# Refining a nanobody against an SCP2 domain-containing protein

A methionine projects from a helix of the target, an SCP2 domain-containing protein from Alphaproteobacteria. The starting design, a 124-residue nanobody, surrounded it with side chains from its framework and its binding loops (CDRs).

Target sequence: MEALAEKIKTKVAETGFDNSVKLNCGSDGVITINGSSVSTQDGPADCTISLSKDDLESMIAGELSPTAAFMQGKLKVEGDMSVAMQLSQIL

Starting nanobody: EVQLVESGGGLVQPGGSLTLSCAASGFTISNAIMAWYRQAPGKKRELVAGINSLGNIDYMDSVKGRFTISRDNAKNSVYLQMNSLRAEDTAVYYCATLIPSPSSGPRKTYEFLWGQGTLVTVSS

Predicted structure:
């Protein structure tokens, strides 16, 4: 999870992000994005996206499109979907 | 009432073209992910193309370069332009999106909304 958090931090730093998102990988951990801050600490967020760690790795590697992941049911969204769409633009 | 209605299916010869349309009613597609799926007889339903509200597009490998997804927010519609059609493209094509669940507790959750489908037959 820490290596994934660092990769996400790089992408967020390049484009900026205005909201908060939690990436919930269940027992594998969480990544919390709050503005330009990215950590592996659990916390509150405007949007929670639940997915497998493997799917998160694939999306960050450019092997799985976030749009395809949403429509294949690999992502579960709680909260503000517009925030999830903004994050997918960055990844 | 919230619904998606597909149209434009039909019989076409190999190498031909068709344009499918998906009209949304009861909600605005501006902030939605929209997608086309297809299901051939005896096969599982598969994602063909998707477009998000920011214009990011994805296609399955077998249709890249032949199919084009687009959206027209003013007409509240999504399209699939299908060119260079092959027999293996024969399927019922479905439009789909994610909409908020009506009874999702204190935080919104989302569920799929499906159209009824439109049949595309590619045969000589």
């Amino acid at each position: 999870m820490e290596a994934l958090a660092e990769k996400i931090k790089t992408k967020v730093a390049e484009t900026g992000f205005d909201n908060s998102v939690k990436l919930n990988c269940g027992s594998d951990g969480v990544i919390t994005i709050n503005g330009s801050s990215v950590s592996t600490q659990d916390g509150p967020a405007d949007c929670t996206i639940s997915l497998s760690k493997d799917d998160l790795e694939s999306m960050i590697a450019g092997e799985l499109s976030p749009t395809a992941a949403f429509m294949q049911g690999k992502l579960k969204v709680e909260g503000d979907m517009s925030v999830a769409m903004q994050l997918s633009q960055i990844l | 009432e919230v619904q998606l209605v597909e149209s434009g299916g039909g019989l076409v010869q190999p190498g031909g073209s068709l344009t499918l349309s998906c009209a949304a009613s009861g909600f605005t597609i501006s902030n939605a992910i929209m997608a086309w799926y297809r299901q051939a007889p005896g096969k599982k339903r598969e994602l063909v193309a998707g477009i998000n509200s920011l214009g990011n597009i994805d296609y399955m490998d077998s249709v890249k370069g032949r199919f084009t997804i687009s959206r027209d927010n003013a007409k509240n519609s999504v399209y699939l332009q299908m060119n260079s059609l092959r027999a293996e493209d024969t399927a019922v094509y479905y439009c789909a999106t994610l909409i908020p669940s009506p009874s999702s507790g204190p935080r919104k959750t989302y569920e799929f909304l499906w159209g009824q489908g439109t049949l595309v037959t590619v045969s000589s």

That methionine is the target's M71. Numbering is sequential along each chain and follows no antibody scheme. Nothing here was measured: all structures and outcomes are computed predictions. Each round mutated the best nanobody so far, called the baseline.

## Round 1: N52D and K108Q

N52 in CDR2 had rested against target M85, while K108 in CDR3 shared a backbone hydrogen bond with target G79. Set against the baseline, the double variant was a stronger predicted binder.

D52 only grazed target T67, and Q108 kept the backbone bond. These contacts do not explain the gain, and neither mutation can be credited alone. Both were carried forward.

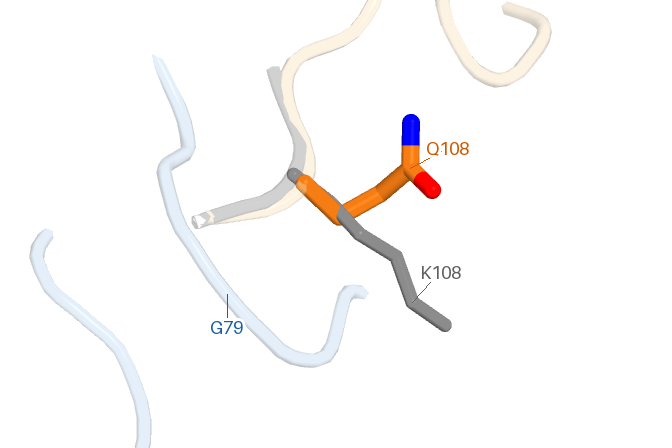
K108Q beside target G79, with the old side chain gray, the new one orange and the target blue. Here and below, any dashes link polar atoms that lie close in one sampled model; only those that persist from model to model count as bonds in the text.

## Round 2: A32L

A32 in CDR1 had no lasting contact with the target. Where A32L was made, predicted affinity climbed.

Leucine made no lasting contact either, so the effect may be indirect, perhaps through the shape of the loop. A32L joined the baseline.

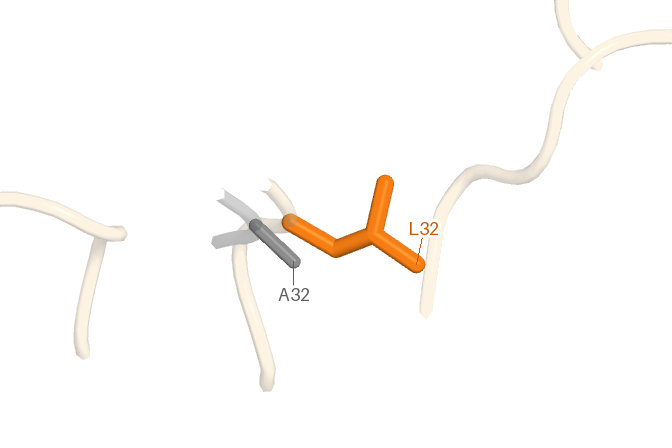
A32L, with no target residue near enough to draw.

## Round 3: Y110F

Y110 in CDR3 had lain against target V77 and M81 and hydrogen-bonded to the backbone of G79 and M81. The outcome of Y110F was a large predicted loss of binding.

The variant could not be placed reliably on the target. Phenylalanine lacks only tyrosine's hydroxyl, which suggests that this group anchors the loop.

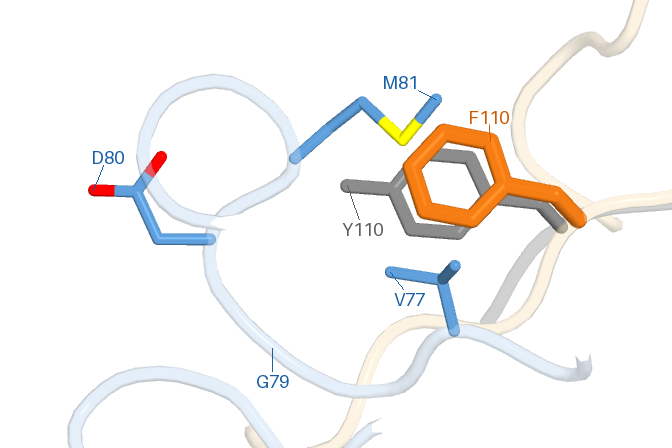
Y110F with target V77, G79, D80 and M81.

## Round 4: L54I and L98I

L54 in CDR2 had contacted target Q89, and L98 in CDR3 had met target F70 and M71. Compared with the baseline, the variant's modelled binding was inferior.

I98 kept both partners, while I54 scarcely reached Q89. Branching nearer the backbone may fit less well, although either mutation could be responsible.

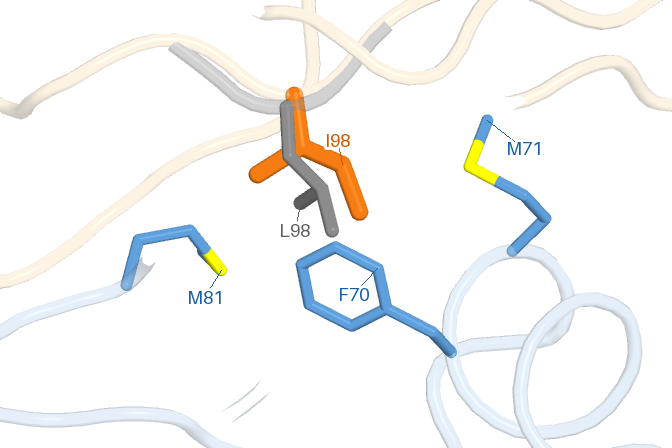
L98I with target F70, M71 and M81.

## Round 5: Y110M

Methionine replaced the tyrosine that engaged target V77, G79 and M81. The complex was predicted to hold far less tightly than the baseline's.

No dependable binding arrangement emerged. Methionine is hydrophobic, but probably cannot stand in for a rigid ring bearing a hydroxyl.

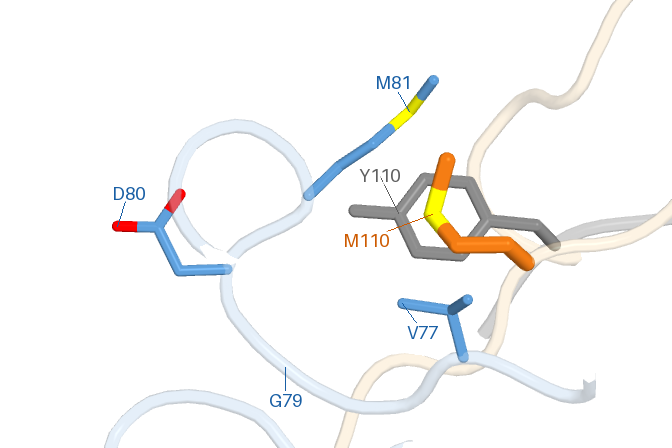
Y110M with target V77, G79, D80 and M81.

## Round 6: R107Y

R107 in CDR3 had hydrogen-bonded to target T48 and the backbone of A45, D46 and E78. Set against the baseline, R107Y was a weaker predicted binder.

Tyrosine leaned on E78 without those bonds, and binder L98 lost contact with target M71. Arginine's guanidinium can donate hydrogen bonds in several directions, which likely suits this cluster of acceptors.

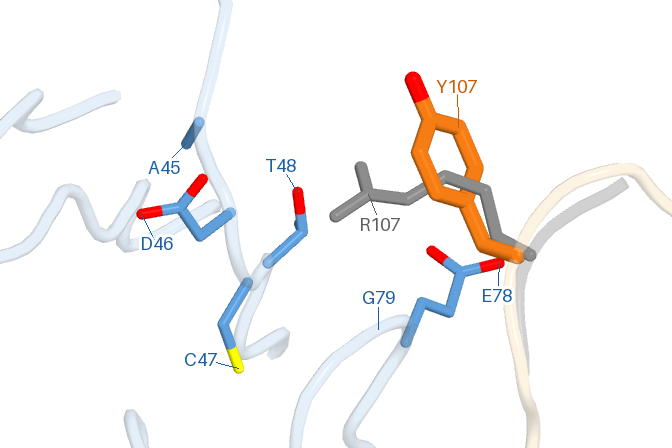
R107Y with target A45, D46, C47, T48, E78 and G79.

## Round 7: I33V

I33 in CDR1 had nestled against target F70, M71 and M85. With I33V, predicted affinity fell sharply.

The nanobody's placement became uncertain. Valine is just one carbon smaller, so this hydrophobic patch appears to need close filling.

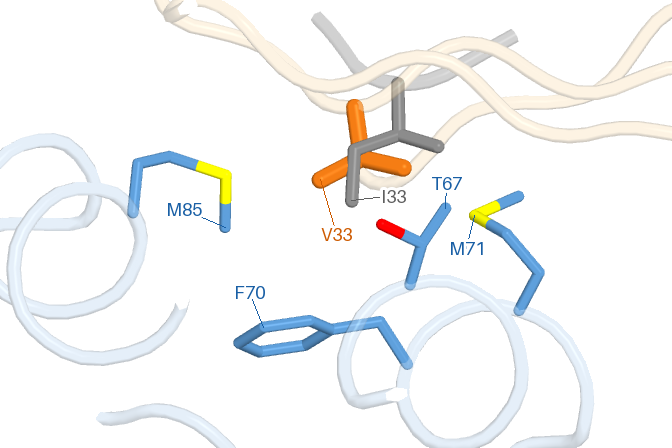
I33V with target T67, F70, M71 and M85.

## Round 8: D58Y

D58 in CDR2 had hydrogen-bonded to target S65 and touched both S65 and T67. The outcome of D58Y was a computed gain in binding.

Tyrosine gave up the hydrogen bond but spread across target S65, T67 and A68. Elsewhere, binder L54 gained contact with target M85, and binder Y37 ceased to press against target M71. A broad ring probably covers the start of this helix better than a short acid. D58Y was carried forward.

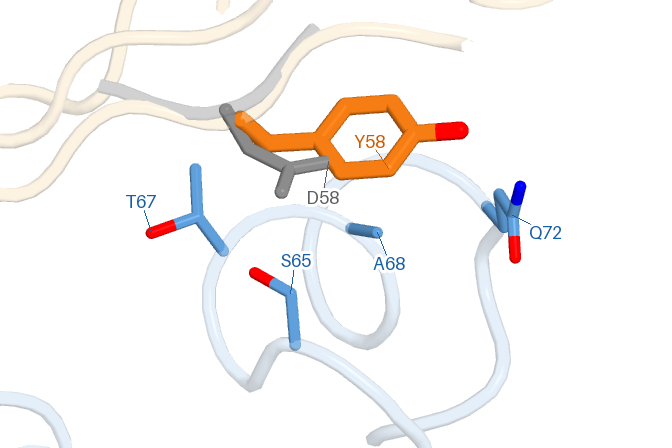
D58Y with target S65, T67, A68 and Q72.

## Round 9: G50S

G50 in CDR2 had only skimmed target T67. Compared with the new baseline, the predicted binding of G50S was far inferior.

Serine brushed target T67, A68 and M71, and binder Y58 lost its contact with T67. Binder Y37 regained its packing with M71, and L54 gained a backbone hydrogen bond to target Q89. Despite those additions, even a small side chain may crowd this spot.

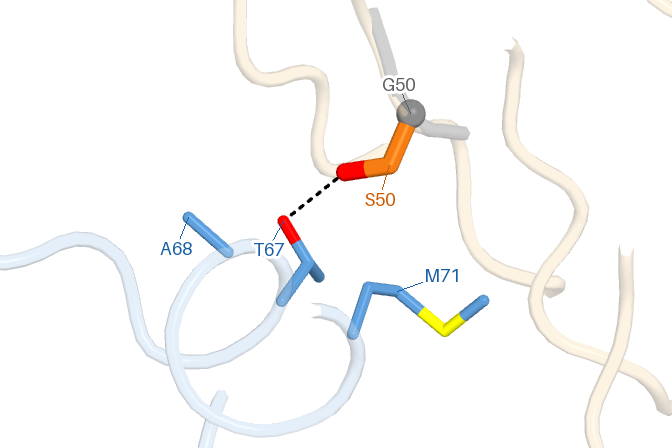
G50S with target T67, A68 and M71.

## Round 10: D52Q

D52 had made only glancing contact with target T67. The D52Q complex was predicted to hold about as tightly as the baseline's.

Glutamine settled against T67 and hydrogen-bonded to it and to target S88, while binder L54 lost target M85. The gains and the loss may have cancelled out. The baseline kept D52.

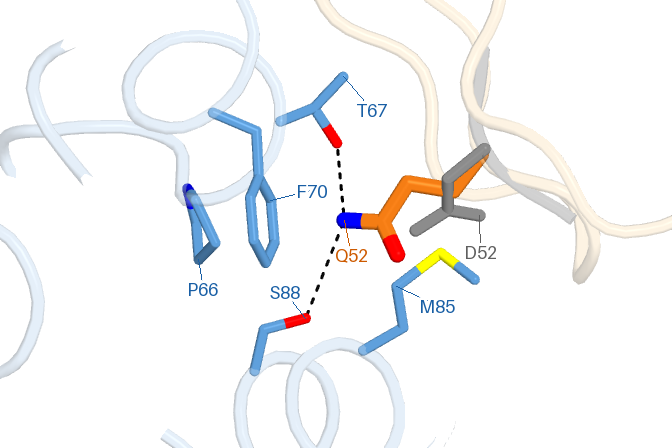
D52Q with target P66, T67, F70, M85 and S88.

## Round 11: Y110T

Y110 had still bridged target V77, G79 and M81. Set against the baseline, Y110T was a much weaker predicted binder.

The modelled complex was unreliable. Threonine has a hydroxyl, but is presumably too short to deliver it to the target's backbone.

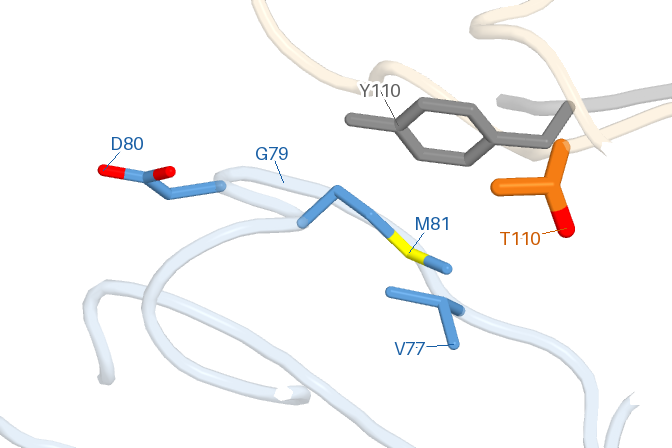
Y110T with target V77, G79, D80 and M81.

## Round 12: Y110M

Y110M recurred, now alongside Y58, again removing the ring that met target V77 and M81. Predicted affinity dropped steeply.

As before, no trustworthy placement resulted. The altered CDR2 apparently could not make up for the missing tyrosine in CDR3.

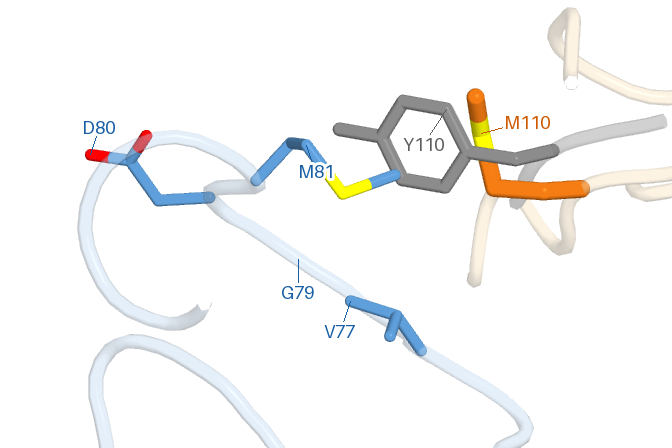
Y110M amid target V77, G79, D80 and M81.

## Round 13: T97M and T109Y

In CDR3, T97 had lightly touched target M71, and T109 had grazed target V77 and E78. The outcome of the pair was a large computed loss of binding.

The variant had no well-defined position on the target. Either larger side chain might have distorted the loop, but their effects cannot be separated.

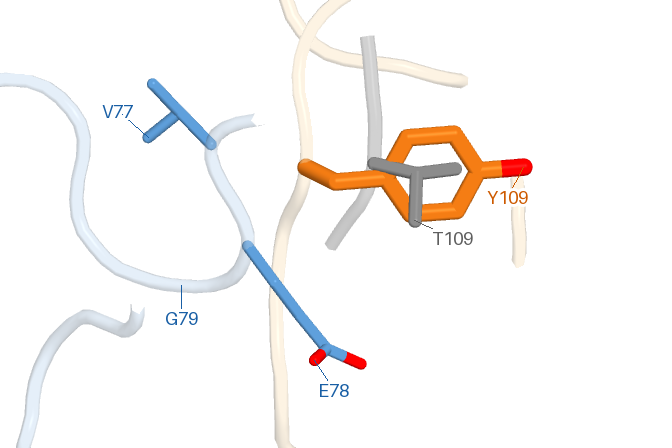
T109Y with target V77, E78 and G79.

## Round 14: I33E

Glutamate replaced the isoleucine seated against target F70, M71 and M85. Compared with the baseline, modelled binding was far inferior.

The new contacts could not be established. Burying a charge among nonpolar groups is costly, and together with I33V this suggests that both size and hydrophobicity matter here.

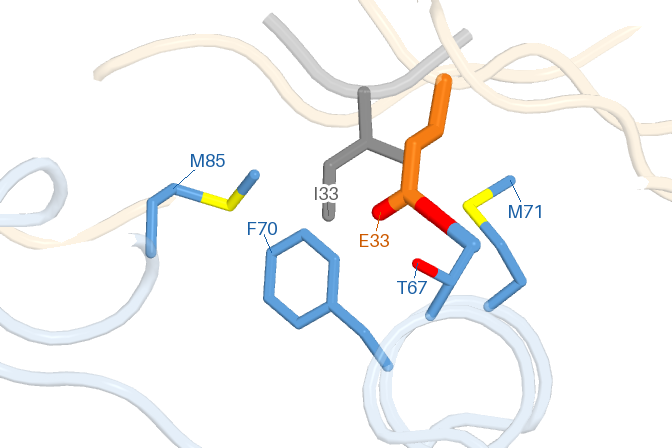
I33E with target T67, F70, M71 and M85.

## Round 15: G50Y

Tyrosine replaced the glycine lying just within reach of target T67. The complex was predicted to hold much less tightly than the baseline's.

No convincing fit was found. As with serine, the likely cause is a lack of room beside the target's helix.

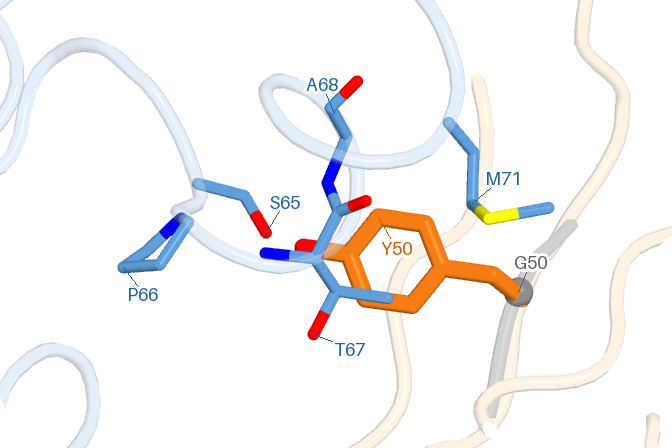
G50Y laid onto the earlier design's pose, with target S65, P66, T67, A68 and M71.

## Round 16: N31G and Q108K

N31 in CDR1 had brushed target M85, and Q108 had bonded through its backbone to target G79. Set against the baseline, the variant was a weaker predicted binder.

Both contacts persisted, leaving the loss unexplained. Glycine may have loosened CDR1, or restoring the original lysine may have been unfavorable.

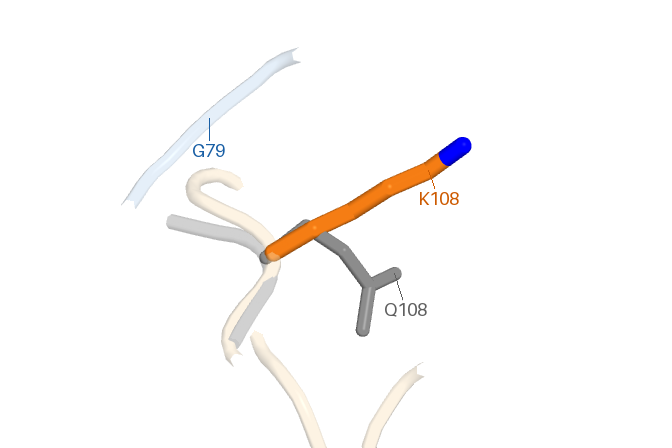
Q108K with target G79.

## Round 17: Y58R

Y58 had covered target S65, T67 and A68. Where Y58R was made, predicted affinity plunged.

The binding geometry was left in doubt. Since aspartate and arginine both fared worse than tyrosine, this surface seems to prefer a neutral ring to either charge.

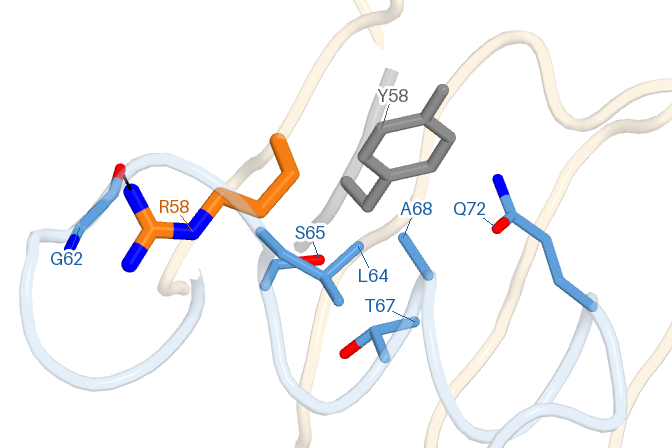
Y58R with target G62, L64, S65, T67, A68 and Q72.

## Round 18: D52L and F112I

D52 had grazed target T67, while F112 in CDR3 had pressed against target M71. The outcome was a large predicted loss of binding.

The variant could not be positioned with confidence. Removing the ring beside M71 is a plausible cause, but so is making position 52 nonpolar.

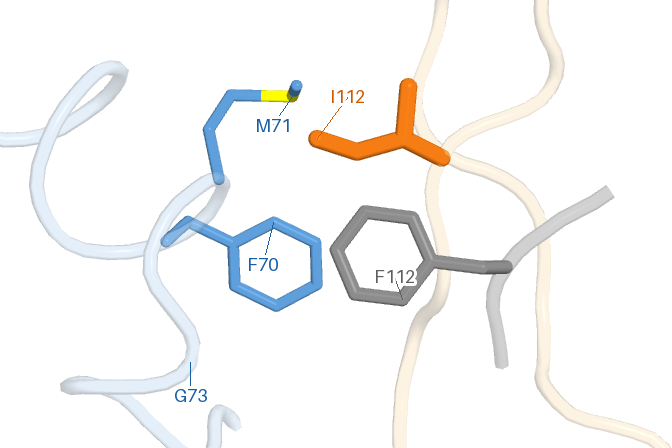
F112I with target F70, M71 and G73.

## The final design

The best design was the baseline from round 8, carrying A32L, N52D, D58Y and K108Q. It was predicted to bind far better than the start, and its modelled interface was moderately confident.

Final nanobody: EVQLVESGGGLVQPGGSLTLSCAASGFTISNLIMAWYRQAPGKKRELVAGIDSLGNIYYMDSVKGRFTISRDNAKNSVYLQMNSLRAEDTAVYYCATLIPSPSSGPRQTYEFLWGQGTLVTVSS

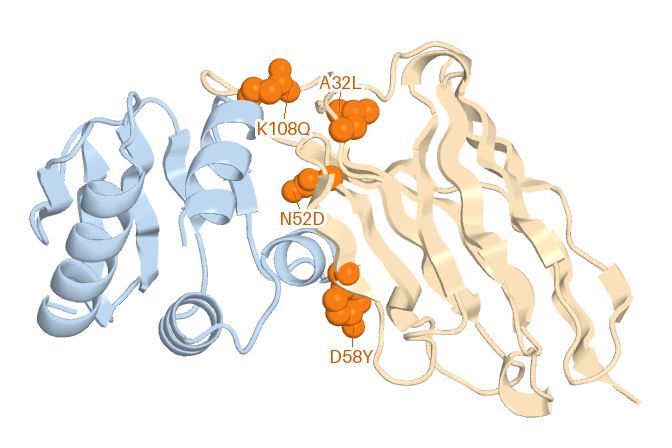
The final complex, with the target pale blue, the binder pale orange and side chains that differ from the start as orange spheres.

## What this target wants

The predictions favor a hydrophobic cradle for target M71 and its neighbors, formed by binder I33, A35, L47, L98 and F112, with Y37 bonding to M71's backbone and L54 covering target M85 and Q89. At binder position 33 they favor isoleucine over a smaller or charged residue. Near target T67, they favor a neutral ring at 58 and glycine at 50, while 52 accepts aspartate or glutamine.

In CDR3, they favor hydrogen bonds to the target's backbone: arginine at 107 for target A45, D46 and E78, the main chain at 108 for G79, and tyrosine at 110 for G79 and M81. Leucine at 32 is also favored, despite making no steady contact.

They argue most strongly against replacing binder Y110, shrinking or charging I33, adding a side chain at G50, and putting arginine at 58.